Target, the transcriptional regulator MraZ from Ureaplasma: MSFIGLYQHTIDAKNRICLPAKVKATLDQASKLYLTIGVEGNIEVYLPAAFEAYMNKIANLPNNNANARKFVRFVTSNSYSVDIDSSNRILVPQPLVEKAKLSKDIYIIGNINKYEIWNKAQYDEYILDASDSLDDLVKDFDGF
Starting binder, a nanobody: EVQLVESGGGLVQAGGSLRLSCVASGITISGSFMAWYRQPPGNERDWVATIGEHIPMDADSVKGRFTVSRDNAKNTLYLQMNSLEPEDTATYYCWDGDRFIWGQGTLVTVSS

Backbone model:
Amino acid sequence: MSFIGLYQHTIDAKNRICLPAKVKATLDQASKLYLTIGVEGNIEVYLPAAFEAYMNKIANLPNNNANARKFVRFVTSNSYSVDIDSSNRILVPQPLVEKAKLSKDIYIIGNINKYEIWNKAQYDEYILDASDSLDDLVKDFDGF
Amino acid sequence: EVQLVESGGGLVQAGGSLRLSCVASGITISGSFMAWYRQPPGNERDWVATIGEHIPMDADSVKGRFTVSRDNAKNTLYLQMNSLEPEDTATYYCWDGDRFIWGQGTLVTVSS
Repeated sequence: MSFIGLYQHTIDAKNRICLPAKVKATLDQASKLYLTIGVEGNIEVYLPAAFEAYMNKIANLPNNNANARKFVRFVTSNSYSVDIDSSNRILVPQPLVEKAKLSKDIYIIGNINKYEIWNKAQYDEYILDASDSLDDLVKDFDGF
Repeated sequence: EVQLVESGGGLVQAGGSLRLSCVASGITISGSFMAWYRQPPGNERDWVATIGEHIPMDADSVKGRFTVSRDNAKNTLYLQMNSLEPEDTATYYCWDGDRFIWGQGTLVTVSS
């Protein structure tokens, strides 16, 4: 299942997010998710199988690349498993809230094999910087 | 010379337990991101469990049956494996994710 869409939502004062019904429906009754920090400074959200594939991939990165080692350390030191509670909520670990600069207003965004959680204002600014035109964004890629 | 050496593998009946050890030499593993991976016969290597500065995490496939721990005084990483199933048969590898160092592996065979 590919994850798509953008959902405006909130995180409460106890760092809990109630998953939107359409997002929950795509999670195939999972009771656990894996959260980590993304390169954009957002939070990435994985189903167990997708996170296991991610962990397998990073273990195969070249061992003679200092940037790869720094990347792995950054990701692994900021990864957490969280339960989905009976009210369809997840508790976002405080370190991730701080690193992603989450405040009340957030987006939950599908990105094919994962969801992302963004500070709303930061995402809005990020997309404005990249929004001149779709033609400009894809000019260096074949097939668009 | 920097090495990770696994031990404690062997043949065990289904439902049994084993404790794997990974002794590090030439480096100190205290505070390092360490993990266990396993490679079932004829298959690719799969993540099993990790330990770092946070609460240990484990793969969904071994949930609740395996416990990773670390003894800093002995410079040793452990994997306690309980309620073993034939599907747990694999070569188990210790990995230092801070330094990208692998051990040589220890074979675990779970008979039915």
The structures and verdicts here are a prediction model's opinion of each interface, not laboratory results, and residues are numbered sequentially along each chain.

Trial 1 makes two substitutions: glutamate in place of Asp58, in the second binding loop (CDR2), and aspartate in place of Gly97, in the third (CDR3). The double variant is thought to leave this binder far less able to bind the target, so the starting design remains the incumbent. There, Asp58 makes a hydrogen bond through its backbone to the target's Tyr34, while Gly97 sits lightly against the target's Val72. Neither new residue has a reliably placed contact. A charged side chain beside Val72 is probably unwelcome, but the pair doesn't show which change does the harm.

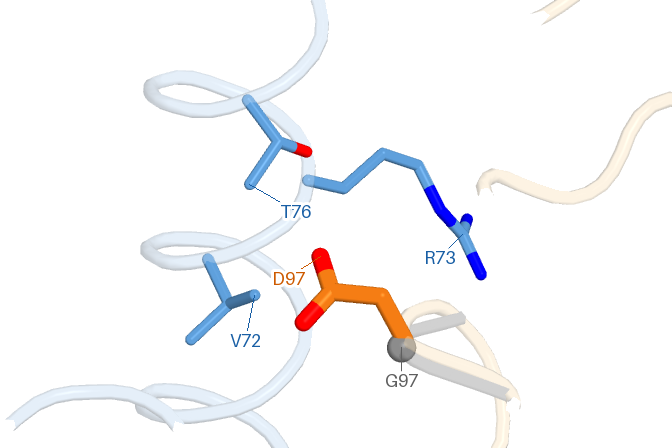
Aspartate in place of the binder's Gly97, laid onto the earlier design's pose, with the old side chain in gray, the new one in orange and the target's Val72, Arg73 and Thr76 in blue. Here and below, any dashes link polar atoms that lie close in one sampled model; the text follows the consensus of the predictions, so the two can differ.

Trial 2 returns to position 58 with a single substitution, alanine in place of Asp58. Regarding the target, this variant is predicted to be a worse binder than the incumbent, which stays. The residue at stake is again the one whose backbone bonds to the target's Tyr34, and alanine's contacts can't be placed with confidence. Since alanine has a backbone too, the listed contact doesn't explain why losing the aspartate side chain matters.

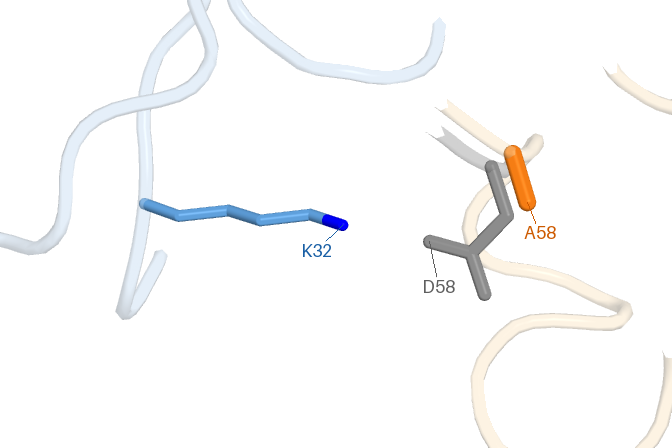
Alanine in place of the binder's Asp58, with the target's Lys32.

Trial 3 puts tyrosine in place of Phe33, in the first binding loop (CDR1), and alanine in place of Trp95, in CDR3. Once both are considered, binding to the target is expected to decrease greatly relative to the incumbent, which is kept. Phe33 rests against the target's Met55 and Thr76, and Trp95 covers the target's Ala59. Neither replacement gives a dependable contact. Alanine is far smaller than tryptophan and likely leaves Ala59 poorly covered, though the tyrosine may share the blame.

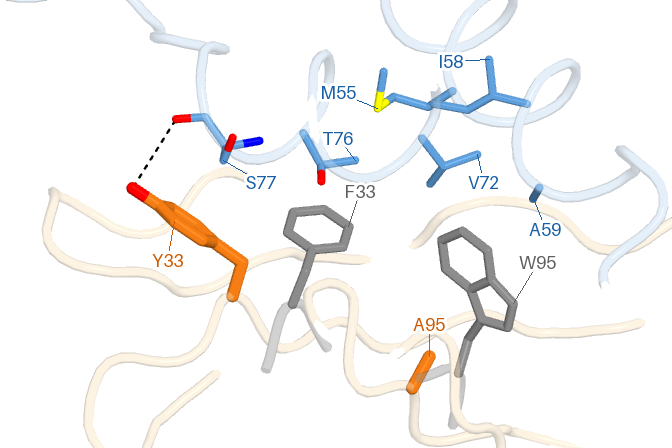
Tyrosine in place of the binder's Phe33 and alanine in place of its Trp95, with the target's Met55, Ile58, Ala59, Val72, Thr76 and Ser77.

Trial 4 looks at valine in place of Phe33 together with asparagine in place of Thr50, in CDR2. Predicted call: about the same binding, so the pair isn't carried forward. Valine keeps the contact with the target's Thr76 but gives up the one with the target's Met55, as might be expected of a smaller side chain. Position 50 only grazes Met55 before and after. The loss at Met55 seems to cost little here, or something offsets it.

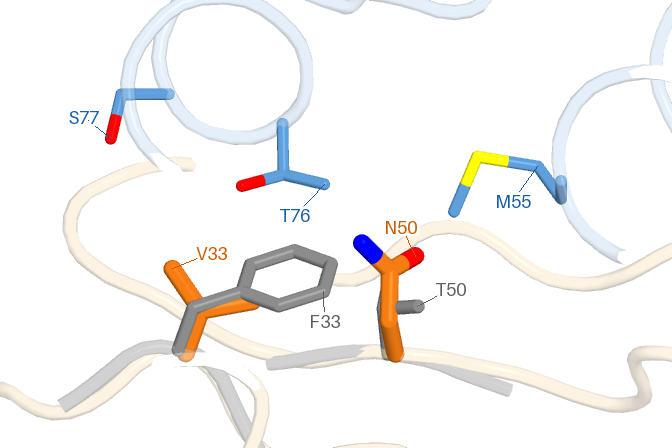
Valine in place of the binder's Phe33 and asparagine in place of its Thr50, with the target's Met55, Thr76 and Ser77.

Trial 5 tests proline in place of Ala59, near the end of CDR2. Under this substitution, the interface with the target is predicted to become weaker, and the incumbent holds. The binder's Ala59 lies against the target's Glu52, and the proline has no trustworthy contact to replace that. Proline is the bulkier residue, so it may simply fit less well in this spot.

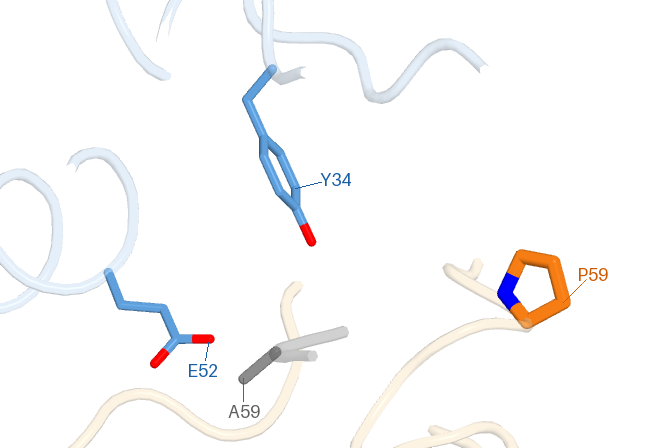
Proline in place of the binder's Ala59, laid onto the earlier design's pose, with the target's Tyr34 and Glu52.

Trial 6 substitutes phenylalanine in place of Trp95. Binding after this change is predicted to be worse than that of the incumbent, which again stays. The tryptophan covers the target's Ala59; the phenylalanine's position against the target is uncertain. Both are aromatic, so the smaller size of phenylalanine is the likelier problem, which also fits the poor showing of the alanine pair.

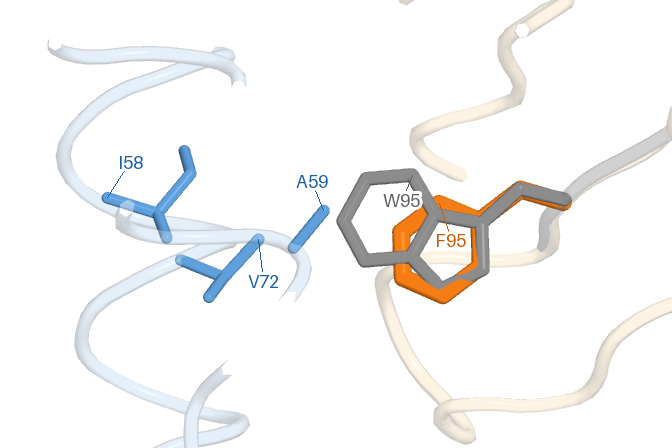
Phenylalanine in place of the binder's Trp95, with the target's Ile58, Ala59 and Val72.

Trial 7 places isoleucine in place of Pro56, in CDR2. The variant is thought to leave this binder better able to bind the target, and it becomes the incumbent. Position 56 has no lasting contact with the target in either design, so any benefit is probably indirect. The whole pose shifts: His54 gains a backbone-to-backbone hydrogen bond with the target's Ser81, and Ile55 now rests on the target's Tyr34 and Phe51. In exchange, Tyr37 leaves the target's Met55, Trp47 leaves Phe51, and the binder's Met57 leaves Ser79.

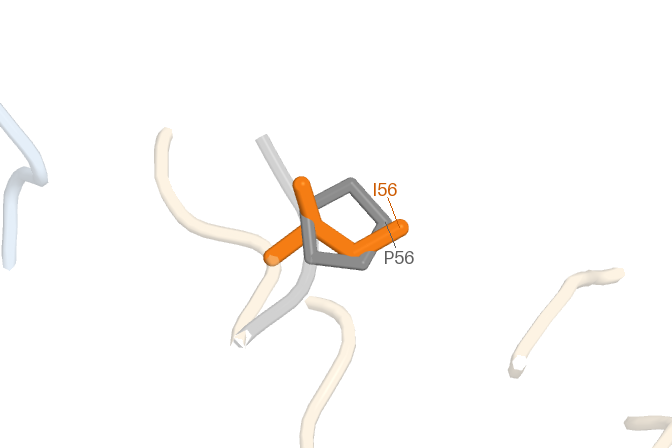
Isoleucine in place of the binder's Pro56, with the old binder laid onto the new pose and no target residue close enough to show.

Trial 8 swaps in methionine in place of Ile55, the CDR2 residue that touches the target's Tyr34, Phe51 and Ser79. Regarding the target, the variant is predicted to be a much worse binder than the incumbent, so isoleucine stays. Methionine keeps Tyr34 and Phe51 but loses Ser79, and the backbone bond between His54 and the target's Ser81 disappears. Both side chains are nonpolar, so these lost contacts are a better clue than any clash of chemistry.

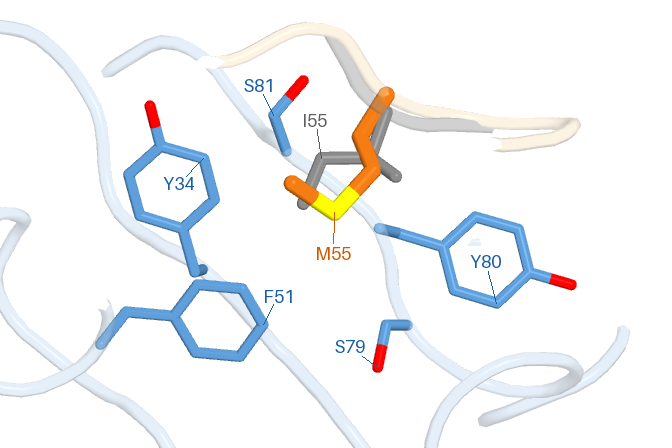
Methionine in place of the binder's Ile55, with the target's Tyr34, Phe51, Ser79, Tyr80 and Ser81.

Trial 9 combines methionine in place of Ile55 with isoleucine in place of Phe100, in CDR3. Once both are considered, binding to the target is expected to increase relative to the incumbent, and the pair is carried forward. Met55 now reaches the target's Tyr34, Phe51, Ser79 and Ser81. Ile100 gives up the target's Ala59 but keeps Leu61, Asn63, Arg69 and Val72, adds Ala68, and gains a backbone hydrogen bond to Asn63. Phe33 also picks up the target's Phe51. Methionine alone fares badly, so its value seems to depend on its partner; isoleucine alone is untested.

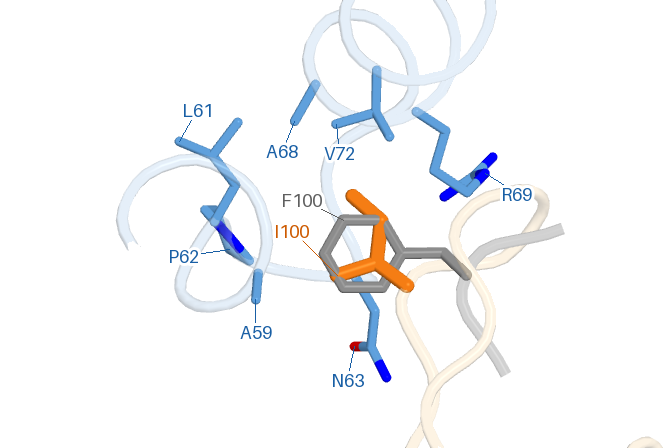
Isoleucine in place of the binder's Phe100, with the target's Ala59, Leu61, Pro62, Asn63, Ala68, Arg69 and Val72.

Trial 10 looks at threonine in place of Ile56 and glutamate in place of Met57, neighbors in CDR2. Predicted call: much weaker binding, and neither is kept. The binder's Met57 lies on the target's Tyr34, Pro48 and Glu52. Glutamate turns instead to the target's Tyr80 and Ser81, with hydrogen bonds to Ser81, while the pose shifts and Phe33 loses the target's Phe51 and Met55. A charged side chain is probably a poor match for nonpolar Pro48, and the new hydrogen bonds don't appear to make up for the losses.

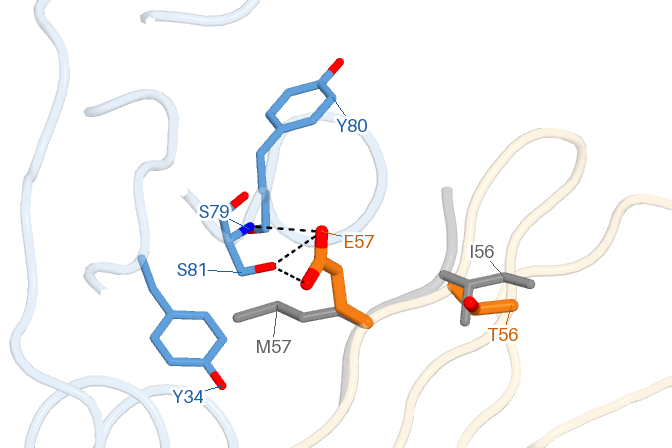
Glutamate in place of the binder's Met57 and threonine in place of its Ile56, with the old binder laid onto the new pose and the target's Tyr34, Ser79, Tyr80 and Ser81.

Trial 11 brings alanine in place of Gly97 and tryptophan in place of Arg99, both in CDR3. Under this pair, the interface with the target is predicted to become stronger, and the variant takes over as the incumbent. Ala97 now rests on the target's Thr76, where the glycine only brushes Val72 and Arg73. Arg99 sits near the target's Arg73, an unfavorable pairing of like charges; Trp99 removes it and lies loosely near Asn63, Arg69 and Arg73. Relief of that repulsion may help, but the two changes aren't separated.

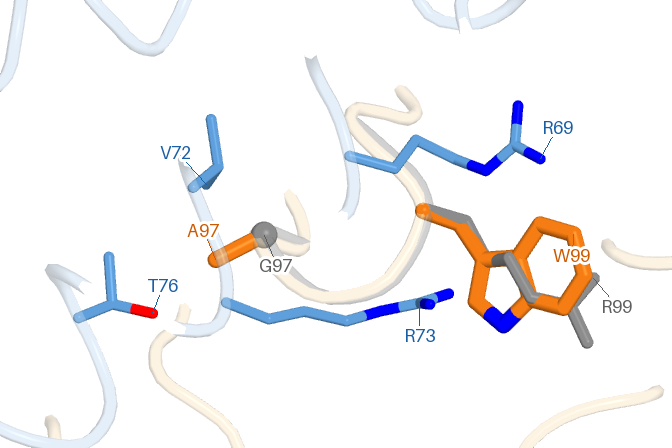
Tryptophan in place of the binder's Arg99 and alanine in place of its Gly97, with the target's Arg69, Val72, Arg73 and Thr76.

Trial 12 substitutes glycine in place of His54, in CDR2. Binding after this change is predicted to be far worse than that of the incumbent, which remains. His54 rests on the target's Tyr80 and shares a backbone-to-backbone hydrogen bond with the target's Ser81. Glycine's contacts are unclear, but with no side chain it has nothing to lay against Tyr80, a likely part of the loss.

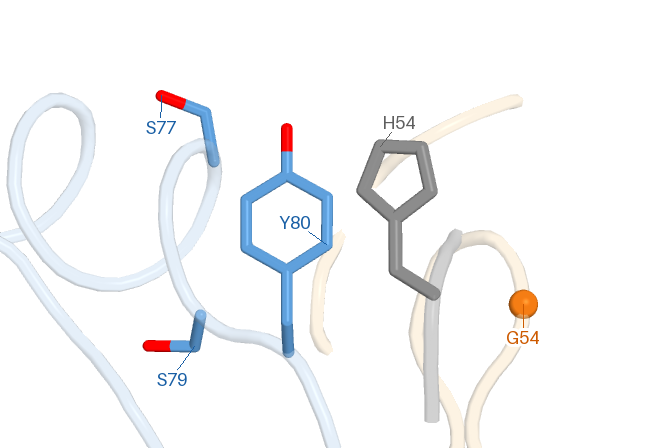
Glycine in place of the binder's His54, laid onto the earlier design's pose, with the target's Ser77, Ser79 and Tyr80.

Trial 13 pairs arginine in place of His54 with leucine in place of Ile100. The double variant is thought to leave this binder far less able to bind the target, and it is dropped. Arginine holds neither of the histidine's contacts, and the binder's Met55 lets go of the target's Tyr34 and Phe51. Leucine keeps all of isoleucine's packing but loses the backbone bond to the target's Asn63. The broken contacts around CDR2 may weigh heavily, though leucine's share is unknown.

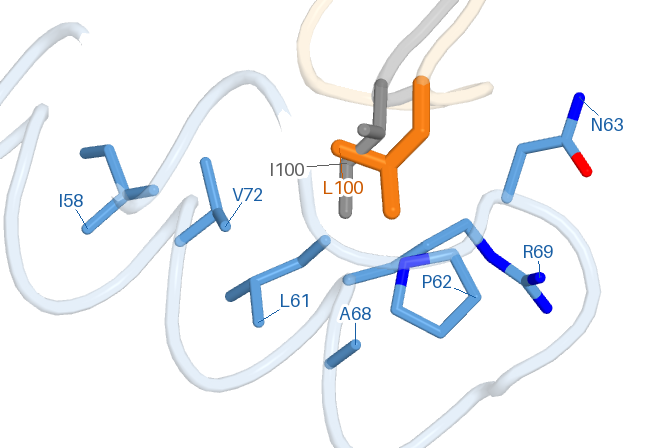
Leucine in place of the binder's Ile100, with the target's Ile58, Leu61, Pro62, Asn63, Ala68, Arg69 and Val72.

Trial 14 tries glycine in place of Ile56 and histidine in place of Met57. Regarding the target, this variant is predicted to be a much worse binder than the incumbent, which stands. His57 gains a hydrogen bond to the target's Tyr34 and still packs there, but abandons Pro48. Elsewhere, Trp95 loses the target's Ile58. The more polar histidine may suit the Pro48 side less well than methionine, though the glycine could also contribute.

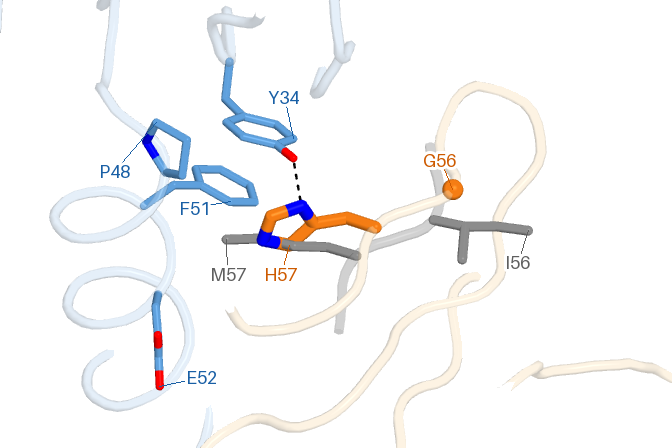
Histidine in place of the binder's Met57 and glycine in place of its Ile56, with the target's Tyr34, Pro48, Phe51 and Glu52.

Trial 15 isolates position 57, with valine in place of Met57. Once this substitution is considered, binding to the target is expected to decrease relative to the incumbent, so methionine stays. Valine still touches the target's Tyr34 but no longer Pro48. It is nonpolar like methionine but smaller, so reach seems to matter here as well as polarity.

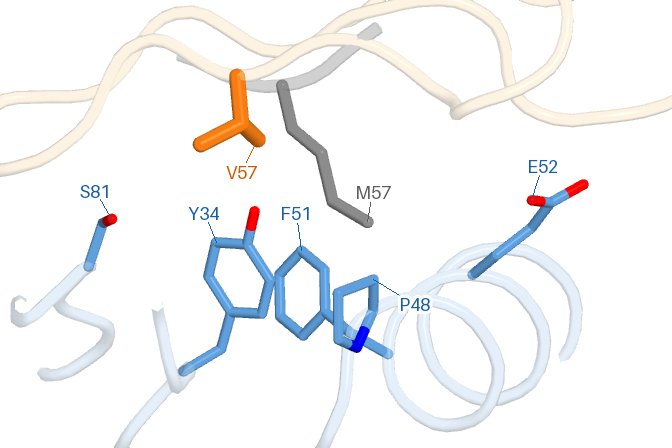
Valine in place of the binder's Met57, with the target's Tyr34, Pro48, Phe51, Glu52 and Ser81.

Trial 16 looks at arginine in place of Phe33 and arginine in place of Asp98, in CDR3. Predicted call: much weaker binding, with neither carried forward. Phe33 packs against the target's Phe51, Met55 and Thr76, while Asp98 lies on the target's Arg73 and bonds to it through its backbone. Neither arginine has a clear placement. One puts charge among largely nonpolar neighbors and the other sets like charge near Arg73, so both are plausible culprits.

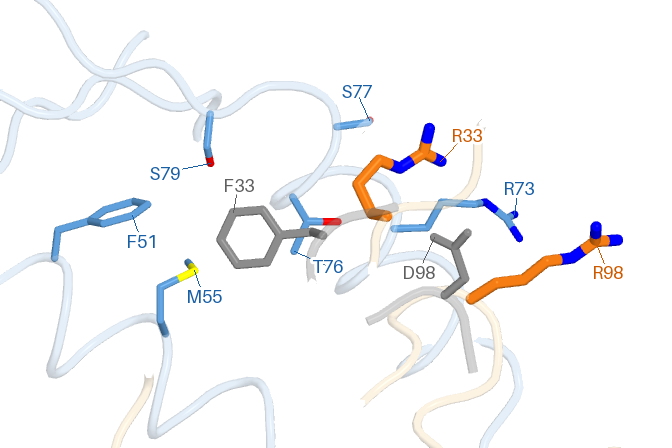
Arginine in place of the binder's Phe33 and of its Asp98, with the target's Phe51, Met55, Arg73, Thr76, Ser77 and Ser79.

Trial 17 joins leucine in place of Phe33 with proline in place of Ile100. Under this pair, the interface with the target is predicted to become much weaker, and the incumbent is unchanged. At stake are Phe33's contacts with the target's Phe51, Met55 and Thr76, and Ile100's broad packing plus its backbone bond to the target's Asn63. Neither replacement settles into a reliable contact, and the result can't be divided between them.

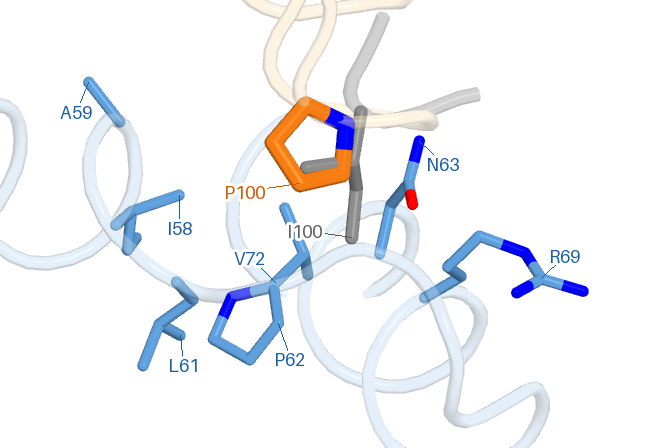
Proline in place of the binder's Ile100, with the target's Ile58, Ala59, Leu61, Pro62, Asn63, Arg69 and Val72.

The best design overall is the one from trial 11, predicted to bind far better than the start, with moderate confidence in its interface. It carries Met55, Ile56, Ala97, Trp99 and Ile100.

Final design: EVQLVESGGGLVQAGGSLRLSCVASGITISGSFMAWYRQPPGNERDWVATIGEHMIMDADSVKGRFTVSRDNAKNTLYLQMNSLEPEDTATYYCWDADWIIWGQGTLVTVSS

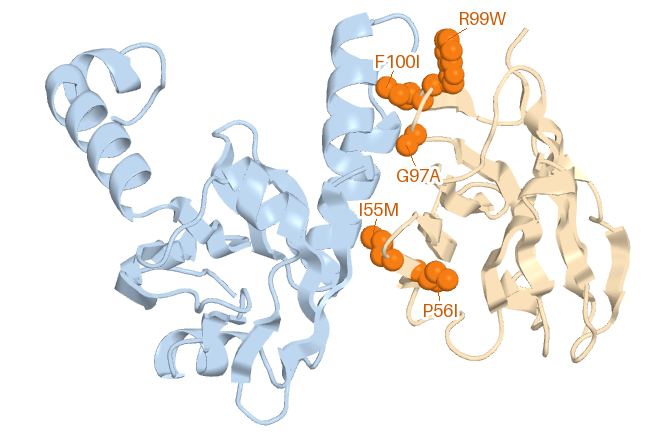
The whole final complex, with the target in pale blue, the binder in pale orange and the side chains that differ from the start as orange spheres.

For this target, the predictions favor a binder with well-fitted nonpolar side chains and a few well-placed polar ones. The clearest evidence comes from single substitutions. Position 95 wants the full size of tryptophan over the target's Ala59 and Ile58. Position 57 wants methionine, long and nonpolar, against Tyr34 and Pro48; all three replacements lose Pro48 and fare worse. Position 54 wants histidine beside Tyr80 and Ser81, and position 59 prefers small alanine to proline. Aspartate is favored at 58, for reasons the contacts leave open.

Other lessons are more tentative. Isoleucine at 56 beats proline without touching the target steadily, so a loop residue can matter indirectly. Isoleucine at 100 suits the patch from Leu61 to Val72, and methionine at 55 succeeds only alongside it. At 33, a nonpolar side chain fits the surroundings, but every test there is paired: valine's pair holds level, while those with tyrosine, arginine and leucine fall far behind.

Around the target's Arg73, the predictions favor keeping Asp98 and avoiding added positive charge, with small alanine at 97 and tryptophan at 99 as a promising pair. The broader caution is to judge a new hydrogen bond by what it displaces: at position 57, glutamate and histidine both gain some, and both of their pairs are still predicted to bind far worse.